Substitutions in a nanobody against an acyl-CoA thioesterase

The target was an acyl-CoA thioesterase from Actinomycetota: MVAPRDDGNTGGGGSPASIVVQRRIEWPDTDASGMYHNTAAFRFIEVAETALLDRLGFVHAIYGRHPRVHLEADFLRPLRFRDMVDIHLTVENVGRTSVTYAFEMRSENEVAVRGRAVAVLLSEAGGKPVPWPEEHRRRLLTAGPQRGERLAEA

The starting nanobody, numbered sequentially along the chain: QVQLVESGGGSVQAGGSLRLSCAASGKTYFLSVMGWFRQAPGKEREGVAALDTYDGKTYYADSVKGRFTVSLDNAKNTVYLQMNSLKPEDTALYYCAAAILSLFDKLDAKYYNYWGQGTQVTVSA

Predicted complex (target, then binder):
Amino acid sequence: MVAPRDDGNTGGGGSPASIVVQRRIEWPDTDASGMYHNTAAFRFIEVAETALLDRLGFVHAIYGRHPRVHLEADFLRPLRFRDMVDIHLTVENVGRTSVTYAFEMRSENEVAVRGRAVAVLLSEAGGKPVPWPEEHRRRLLTAGPQRGERLAEA
Amino acid sequence: QVQLVESGGGSVQAGGSLRLSCAASGKTYFLSVMGWFRQAPGKEREGVAALDTYDGKTYYADSVKGRFTVSLDNAKNTVYLQMNSLKPEDTALYYCAAAILSLFDKLDAKYYNYWGQGTQVTVSA
């Protein structure tokens, strides 16, 4: 695959890949108190990551081979049943075999959850870490903002 | 998507003032931080000033504190950089940028997702 020419008016190529994805807090996302269950953050981050990798064109090539090995999150504000959440995700760093995403989940333009997630590329499911193909590394570092996913407006 | 367009650059004598504008268009509701960066010939791009669009808090490089002011006009989706007491070392190509995250070093270019084309500021001795 040939890298796209970067002949924009910036001084060095594109910005890191990023995406904003909308979701609504539904019954399965809440705990017994009716509040956002902390572990639902893992699923929402996976939604955003998957959408990003799909826009970059290689989600299927690495399906089942890119486990999350680290997730950290600060829960800053409550989220409630039916709240609209924007999941803001950007590539922060790409290592030899890993990728680090920074994320914020926002409701009504307030950060409710923030953190980082690290995934590692494996040779196969359950296999050993392998280097990112140069093409995929380049897209993660330079593809810039991707078209997001939005819920229909009521 | 989002487009950022700078204006207001030009030439001015040392001690003078300029105001840069950056108009944001498109789906701008998710932009969390607006920032100004500059790059002088032969130097790396550096953060100058930034503004958190939610709480209005501002951030400045030490080299411009007290001289530059960043502000936002929500009605016009426009961020401004008021540059006072300009010095020849402020000569650079100035870029407007926007980020979708807010909890990062506001002057670190690597967290910015959208960039304008730049506007030239030249300060003569």

Every structure and binding outcome here was computed rather than measured.

Round one put isoleucine in place of the binder's Leu101 and glutamine in place of Leu103, both in CDR3. Predicted affinity decreased sharply. Leu101 had rested against the target's His88, Ala102, Phe103 and Glu104, and Leu103 against its Arg114, but the variant could not be placed reliably. Reshaping one leucine and making the other polar may have spoiled the fit to these strands.

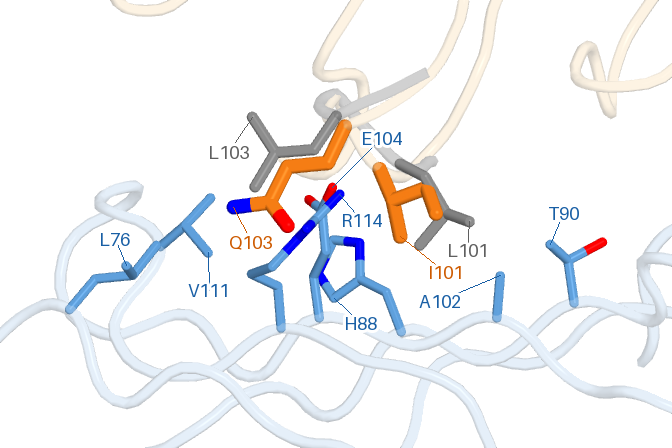
Isoleucine at 101 and glutamine at 103, overlaid on the earlier pose near target His88, Glu104 and Arg114, with old side chains gray, new ones orange and target residues blue. These views use one predicted model apiece and draw its polar contacts as dashes; only those that persist from model to model count as bonds in the text.

Round two tried isoleucine in place of Tyr54, in CDR2, and glycine in place of Ser102, in CDR3. Predicted affinity was about unchanged, and the incumbent stayed. Position 54 lost its hold on the target's Glu110, while glycine gave up serine's side-chain hydrogen bonds to target Glu104 and Arg106 but kept the backbone bond to Glu104. The pose shifted, and new packing by the binder's Leu103 and Phe104 may have compensated.

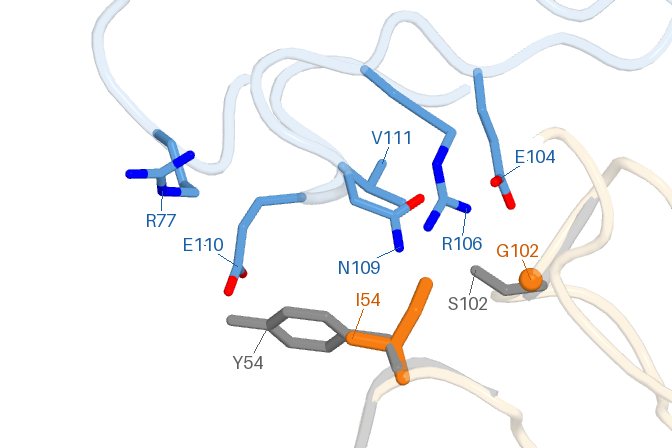
Isoleucine at 54 and glycine at 102, with target Glu104, Arg106, Asn109 and Glu110.

Proline in place of Tyr29, in CDR1, and lysine in place of Ile100, in CDR3, made up round three. The pair was predicted to bind far worse. Tyr29 had engaged the target's Arg150, and Ile100 had lain against its Val20 and His88. No dependable pose emerged; either a stiffened loop or a charge on that largely nonpolar patch could have been responsible.

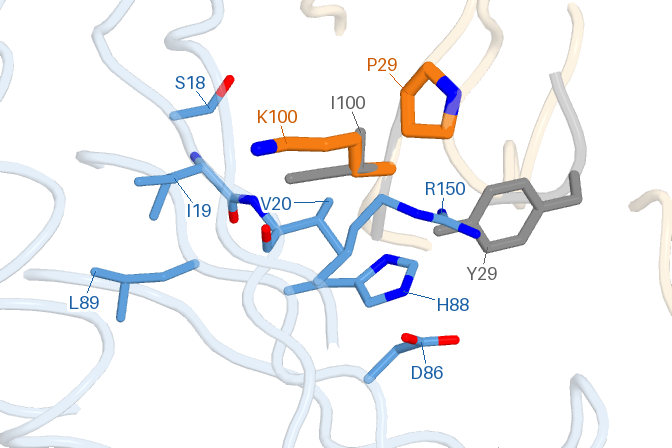
Proline at 29 and lysine at 100, overlaid on the earlier pose near target Val20, His88 and Arg150.

Round four put phenylalanine in place of Tyr114, in CDR3. This was predicted to weaken binding greatly, and the pose became uncertain. The tyrosine had simply leaned on the target's Pro145, as phenylalanine should also be able to do, so the contacts did not explain the result.

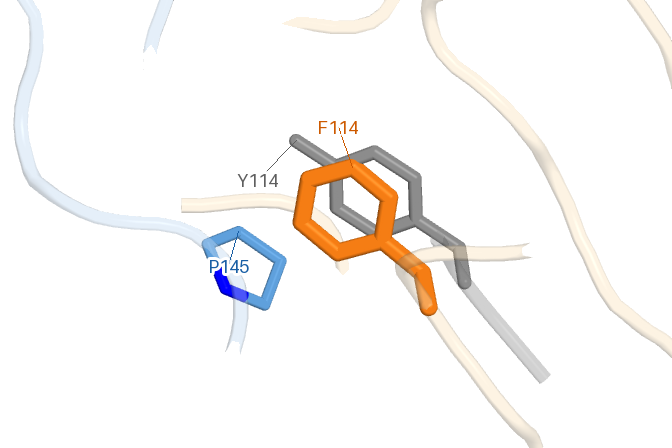
Phenylalanine at 114 beside target Pro145.

In round five, tyrosine in place of Ser102 came with lysine in place of Tyr111, also in CDR3. The variant was far inferior by the score, with no convincing pose. A large ring may not have fitted where serine bonded to the target's Glu104 and Arg106. Lysine might have paired with target Glu92, but it removed a ring that had packed against and hydrogen-bonded to that residue.

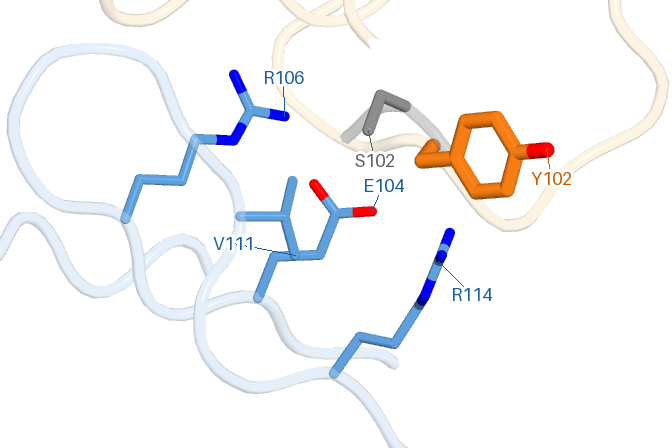
Tyrosine at 102 among target Glu104, Arg106, Val111 and Arg114.

Round six tested phenylalanine in place of Tyr29. Predicted affinity decreased, and the binder's placement was unclear. The substitution removed only a hydroxyl, suggesting that tyrosine's hydrogen bond to the target's Arg150 helped in this design.

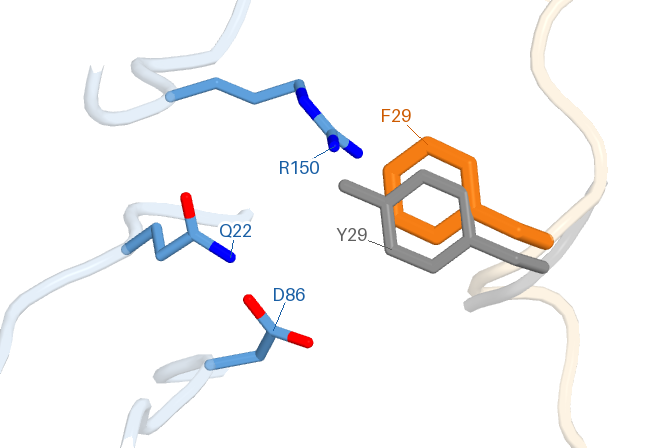
Phenylalanine at 29 with target Gln22, Asp86 and Arg150.

Round seven put isoleucine in place of both Ser102 and Leu103. The design was predicted to bind much worse and had no trustworthy pose. Both original residues had made backbone hydrogen bonds to the target's Glu104. Adjacent side chains that branch close to the backbone may have crowded that pairing, and serine's hydroxyl was gone too.

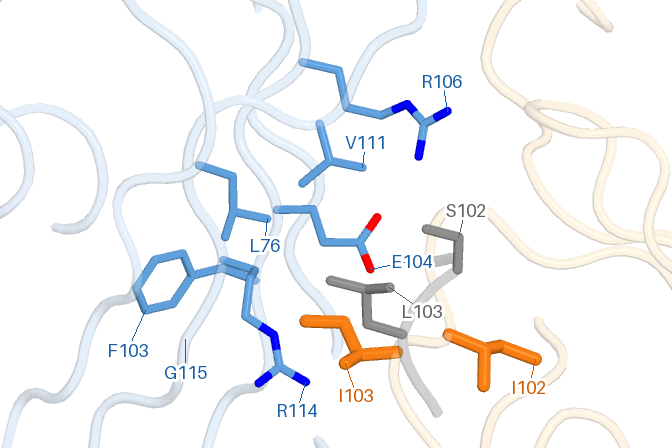
Isoleucines at 102 and 103, overlaid on the earlier pose near target Glu104, Arg106 and Arg114.

Round eight combined tyrosine in place of Ser32, in CDR1, with phenylalanine in place of Leu103. Predicted affinity decreased steeply. Ser32 had hydrogen-bonded to the target's Arg106, and Leu103 had touched its Arg114. Both positions became bulkier, and without a reliable pose this round could not separate their effects.

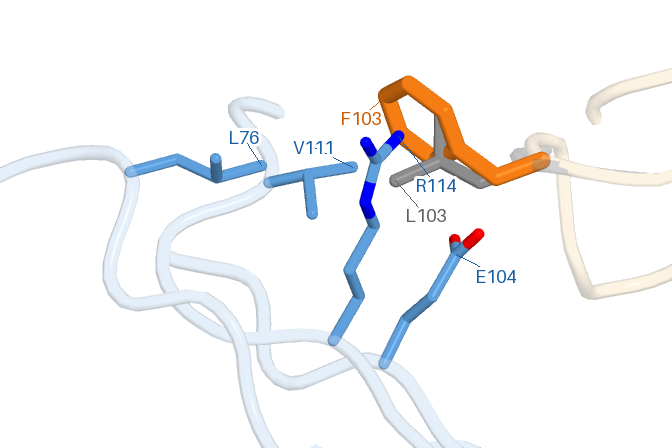
Phenylalanine at 103 near target Leu76, Glu104, Val111 and Arg114.

Round nine brought glycine in place of Phe30, in CDR1, and isoleucine in place of Leu101. The result was inferior by the score. Glycine gained a backbone hydrogen bond to the target's His88 but surrendered the packing on Val20. Ile101 kept most of leucine's neighbours, exchanging target Phe103 for Thr90, while the binder's Tyr29 lost its bond to Arg150. Uncovering Val20 was one plausible cost.

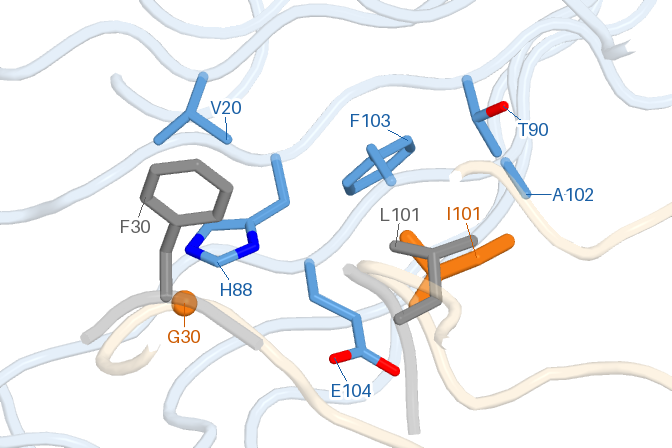
Glycine at 30 and isoleucine at 101, with target Val20, His88, Thr90 and Phe103.

With lysine in place of Ser102 and alanine in place of Leu103, round ten was predicted to weaken binding severely. No firm pose was found. Lysine would have brought a positive charge near the target's Arg106 and Arg114, and alanine was probably too short to replace leucine's packing.

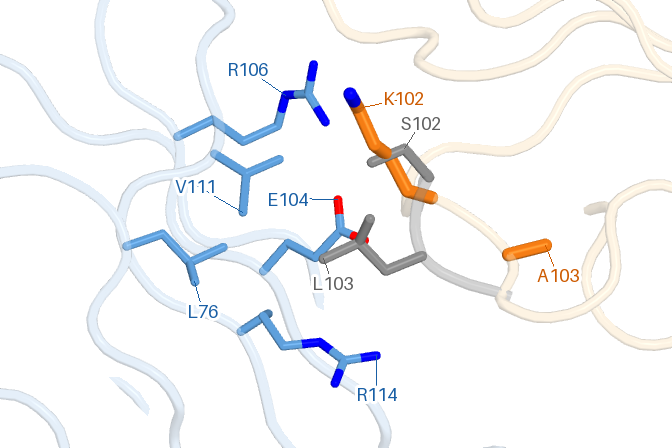
Lysine at 102 and alanine at 103, overlaid on the earlier pose near target Glu104, Arg106 and Arg114.

Round eleven tried phenylalanine in place of Leu103 on its own. Predicted affinity increased, and this became the incumbent. The residue kept its backbone bond to the target's Glu104 and its contact with Arg114, and now also packed against Leu76, Glu104 and Val111. The broader ring apparently covered that surface better, which pointed to tyrosine at 32 as the problem in round eight.

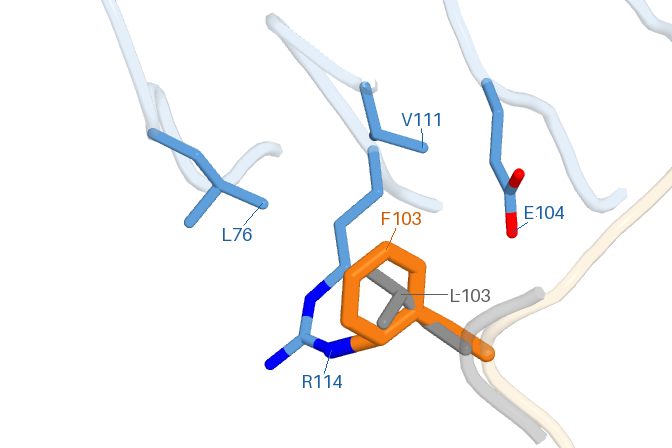
Phenylalanine at 103 with target Leu76, Glu104, Val111 and Arg114.

Round twelve put tryptophan in place of both Tyr29 and Tyr111. The variant was about level by the score and was not kept. Trp29 extended its packing from the target's Arg150 to Val20 and Asp86, and Trp111 from Glu92 to Ala102. Each lost a hydrogen bond, however, which may have cancelled the extra coverage.

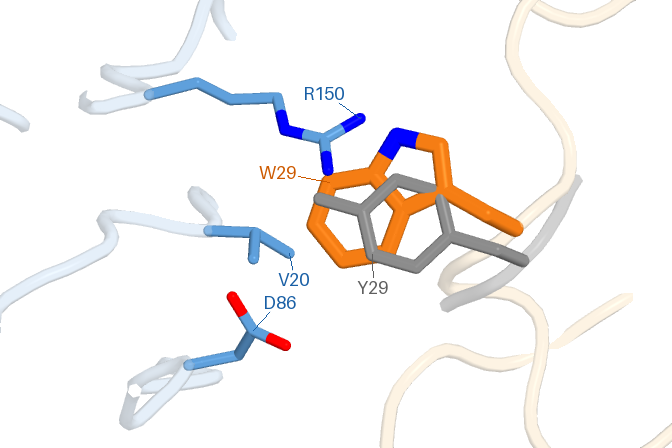
Tryptophan at 29 with target Val20, Asp86 and Arg150.

Round thirteen paired histidine in place of Tyr54 with tryptophan in place of Tyr111. This was predicted to bind better, and both were carried forward. His54 preserved the packing and hydrogen bond with the target's Glu110 and added a bond to the backbone of Asn109, so a compact polar ring seemed to suit that spot. Trp111 again lay against target Glu92 and Ala102. Neither substitution was tested alone, so the credit belonged to the pair.

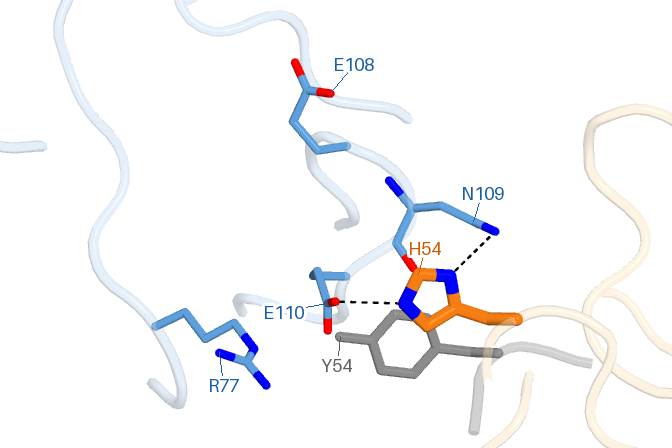
Histidine at 54 near target Asn109 and Glu110.

Lysine in place of Leu101 was the substitution in round fourteen. Predicted affinity decreased drastically, and no credible pose remained. Leucine had nestled among the target's His88, Ala102, Phe103 and Glu104. Burying a charge there probably cost more than the nearby glutamate could repay.

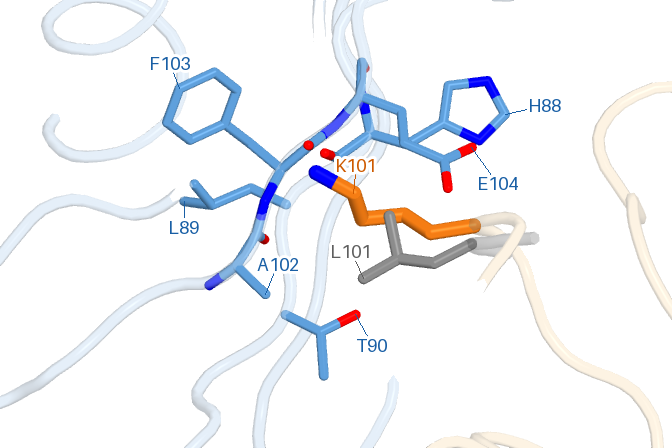
Lysine at 101, overlaid on the earlier pose near target His88, Ala102, Phe103 and Glu104.

Round fifteen put tyrosine in place of Asn113, in CDR3. It was far inferior by the score and left the pose in doubt. Asparagine had hydrogen-bonded to the target's Thr90 and, through the backbone, to Ser15. A bulky ring likely could not reproduce that close polar fit.

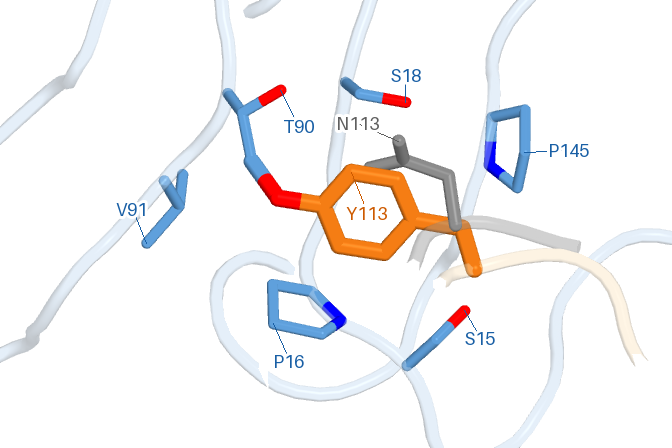
Tyrosine at 113 among target Ser15, Ser18 and Thr90.

Round sixteen changed CDR1, with aspartate in place of Lys27 and isoleucine in place of Phe30. The pair was predicted to strengthen binding and gave a new incumbent. Position 27 had no lasting contact with the target before or after, and Ile30 packed against target Val20 as phenylalanine had. The contacts therefore left the gain unexplained, though a neater fit or the charge reversal could have contributed.

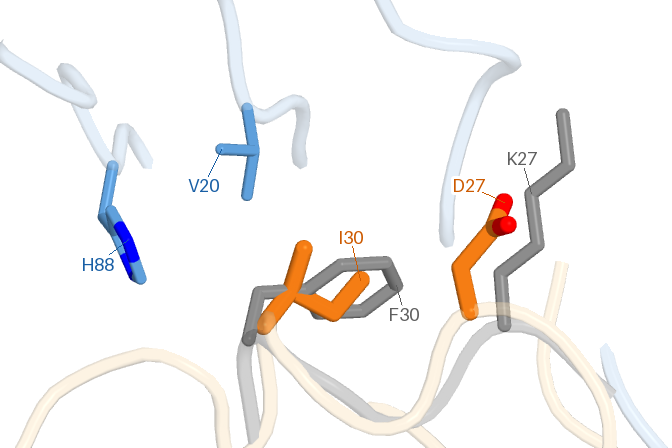
Aspartate at 27 and isoleucine at 30, with target Val20 and His88.

Round seventeen tried aspartate in place of Tyr29 and glycine in place of Tyr114. The variant was predicted to bind far worse. Asp29 formed a salt bridge with the target's Arg150, which Tyr29 had only packed against in the incumbent. Glycine, however, lost the contact with target Pro145, and the neighbouring binder residue Asn113 lost its bond to Ser18. Loosening this end of CDR3 may have outweighed the new charge pair.

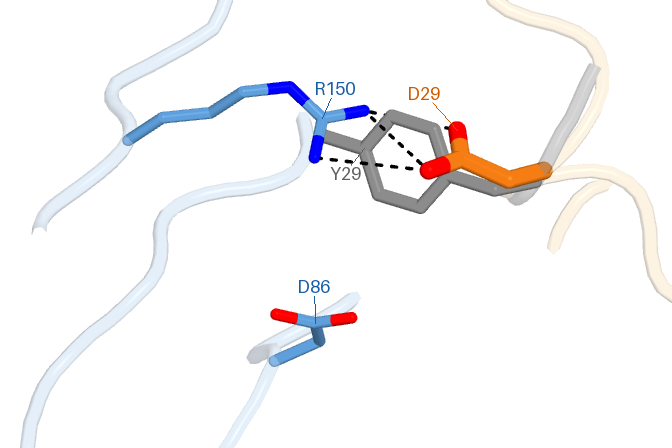
Aspartate at 29 with target Asp86 and Arg150.

The best design was the one from round sixteen, carrying Asp27, Ile30, His54, Phe103 and Trp111. It was far superior to the start by the score, and its interface was predicted with confidence, although framework Arg45 sat near the like-charged target Arg5.

Its sequence was: QVQLVESGGGSVQAGGSLRLSCAASGDTYILSVMGWFRQAPGKEREGVAALDTHDGKTYYADSVKGRFTVSLDNAKNTVYLQMNSLKPEDTALYYCAAAILSFFDKLDAKWYNYWGQGTQVTVSA

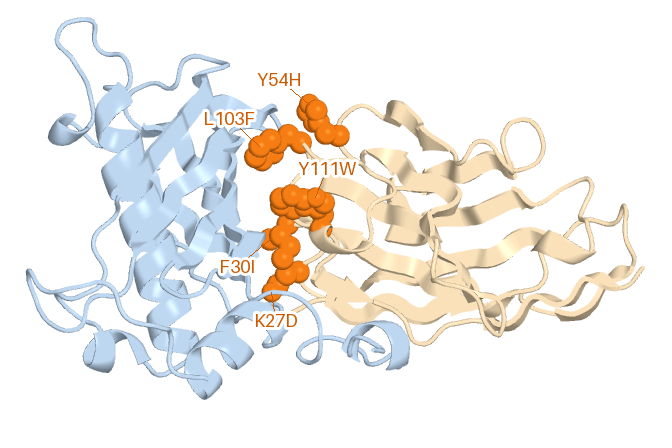
The whole final complex, with the target pale blue, the binder pale orange and side chains that differ from the start as orange spheres.

The predictions favored a CDR3 anchored on the target's strands, with backbone bonds to His88 and Glu104. That meant nonpolar side chains at binder positions 100 and 101, against target Val20, His88 and Ala102, a small residue at 102, and phenylalanine at 103 against target Arg114. Further along, they favored an aromatic at 111 over target Glu92, asparagine at 113 by Ser18 and Thr90, and tyrosine at 114 on Pro145. The other loops were best served by tyrosine at 29 against target Arg150, a hydrophobe at 30 on Val20, serine at 32 by Arg106, and a hydrogen-bonding ring at 54 by Asn109 and Glu110.

The clearest things to avoid were lysine at 101, tyrosine at 113, and removing the hydroxyl from Tyr29 or Tyr114. Bulk at 32 or 102, lysine at 100 or 111, and glycine at 30 or 114 also looked unfavorable, though each was only tried alongside another substitution.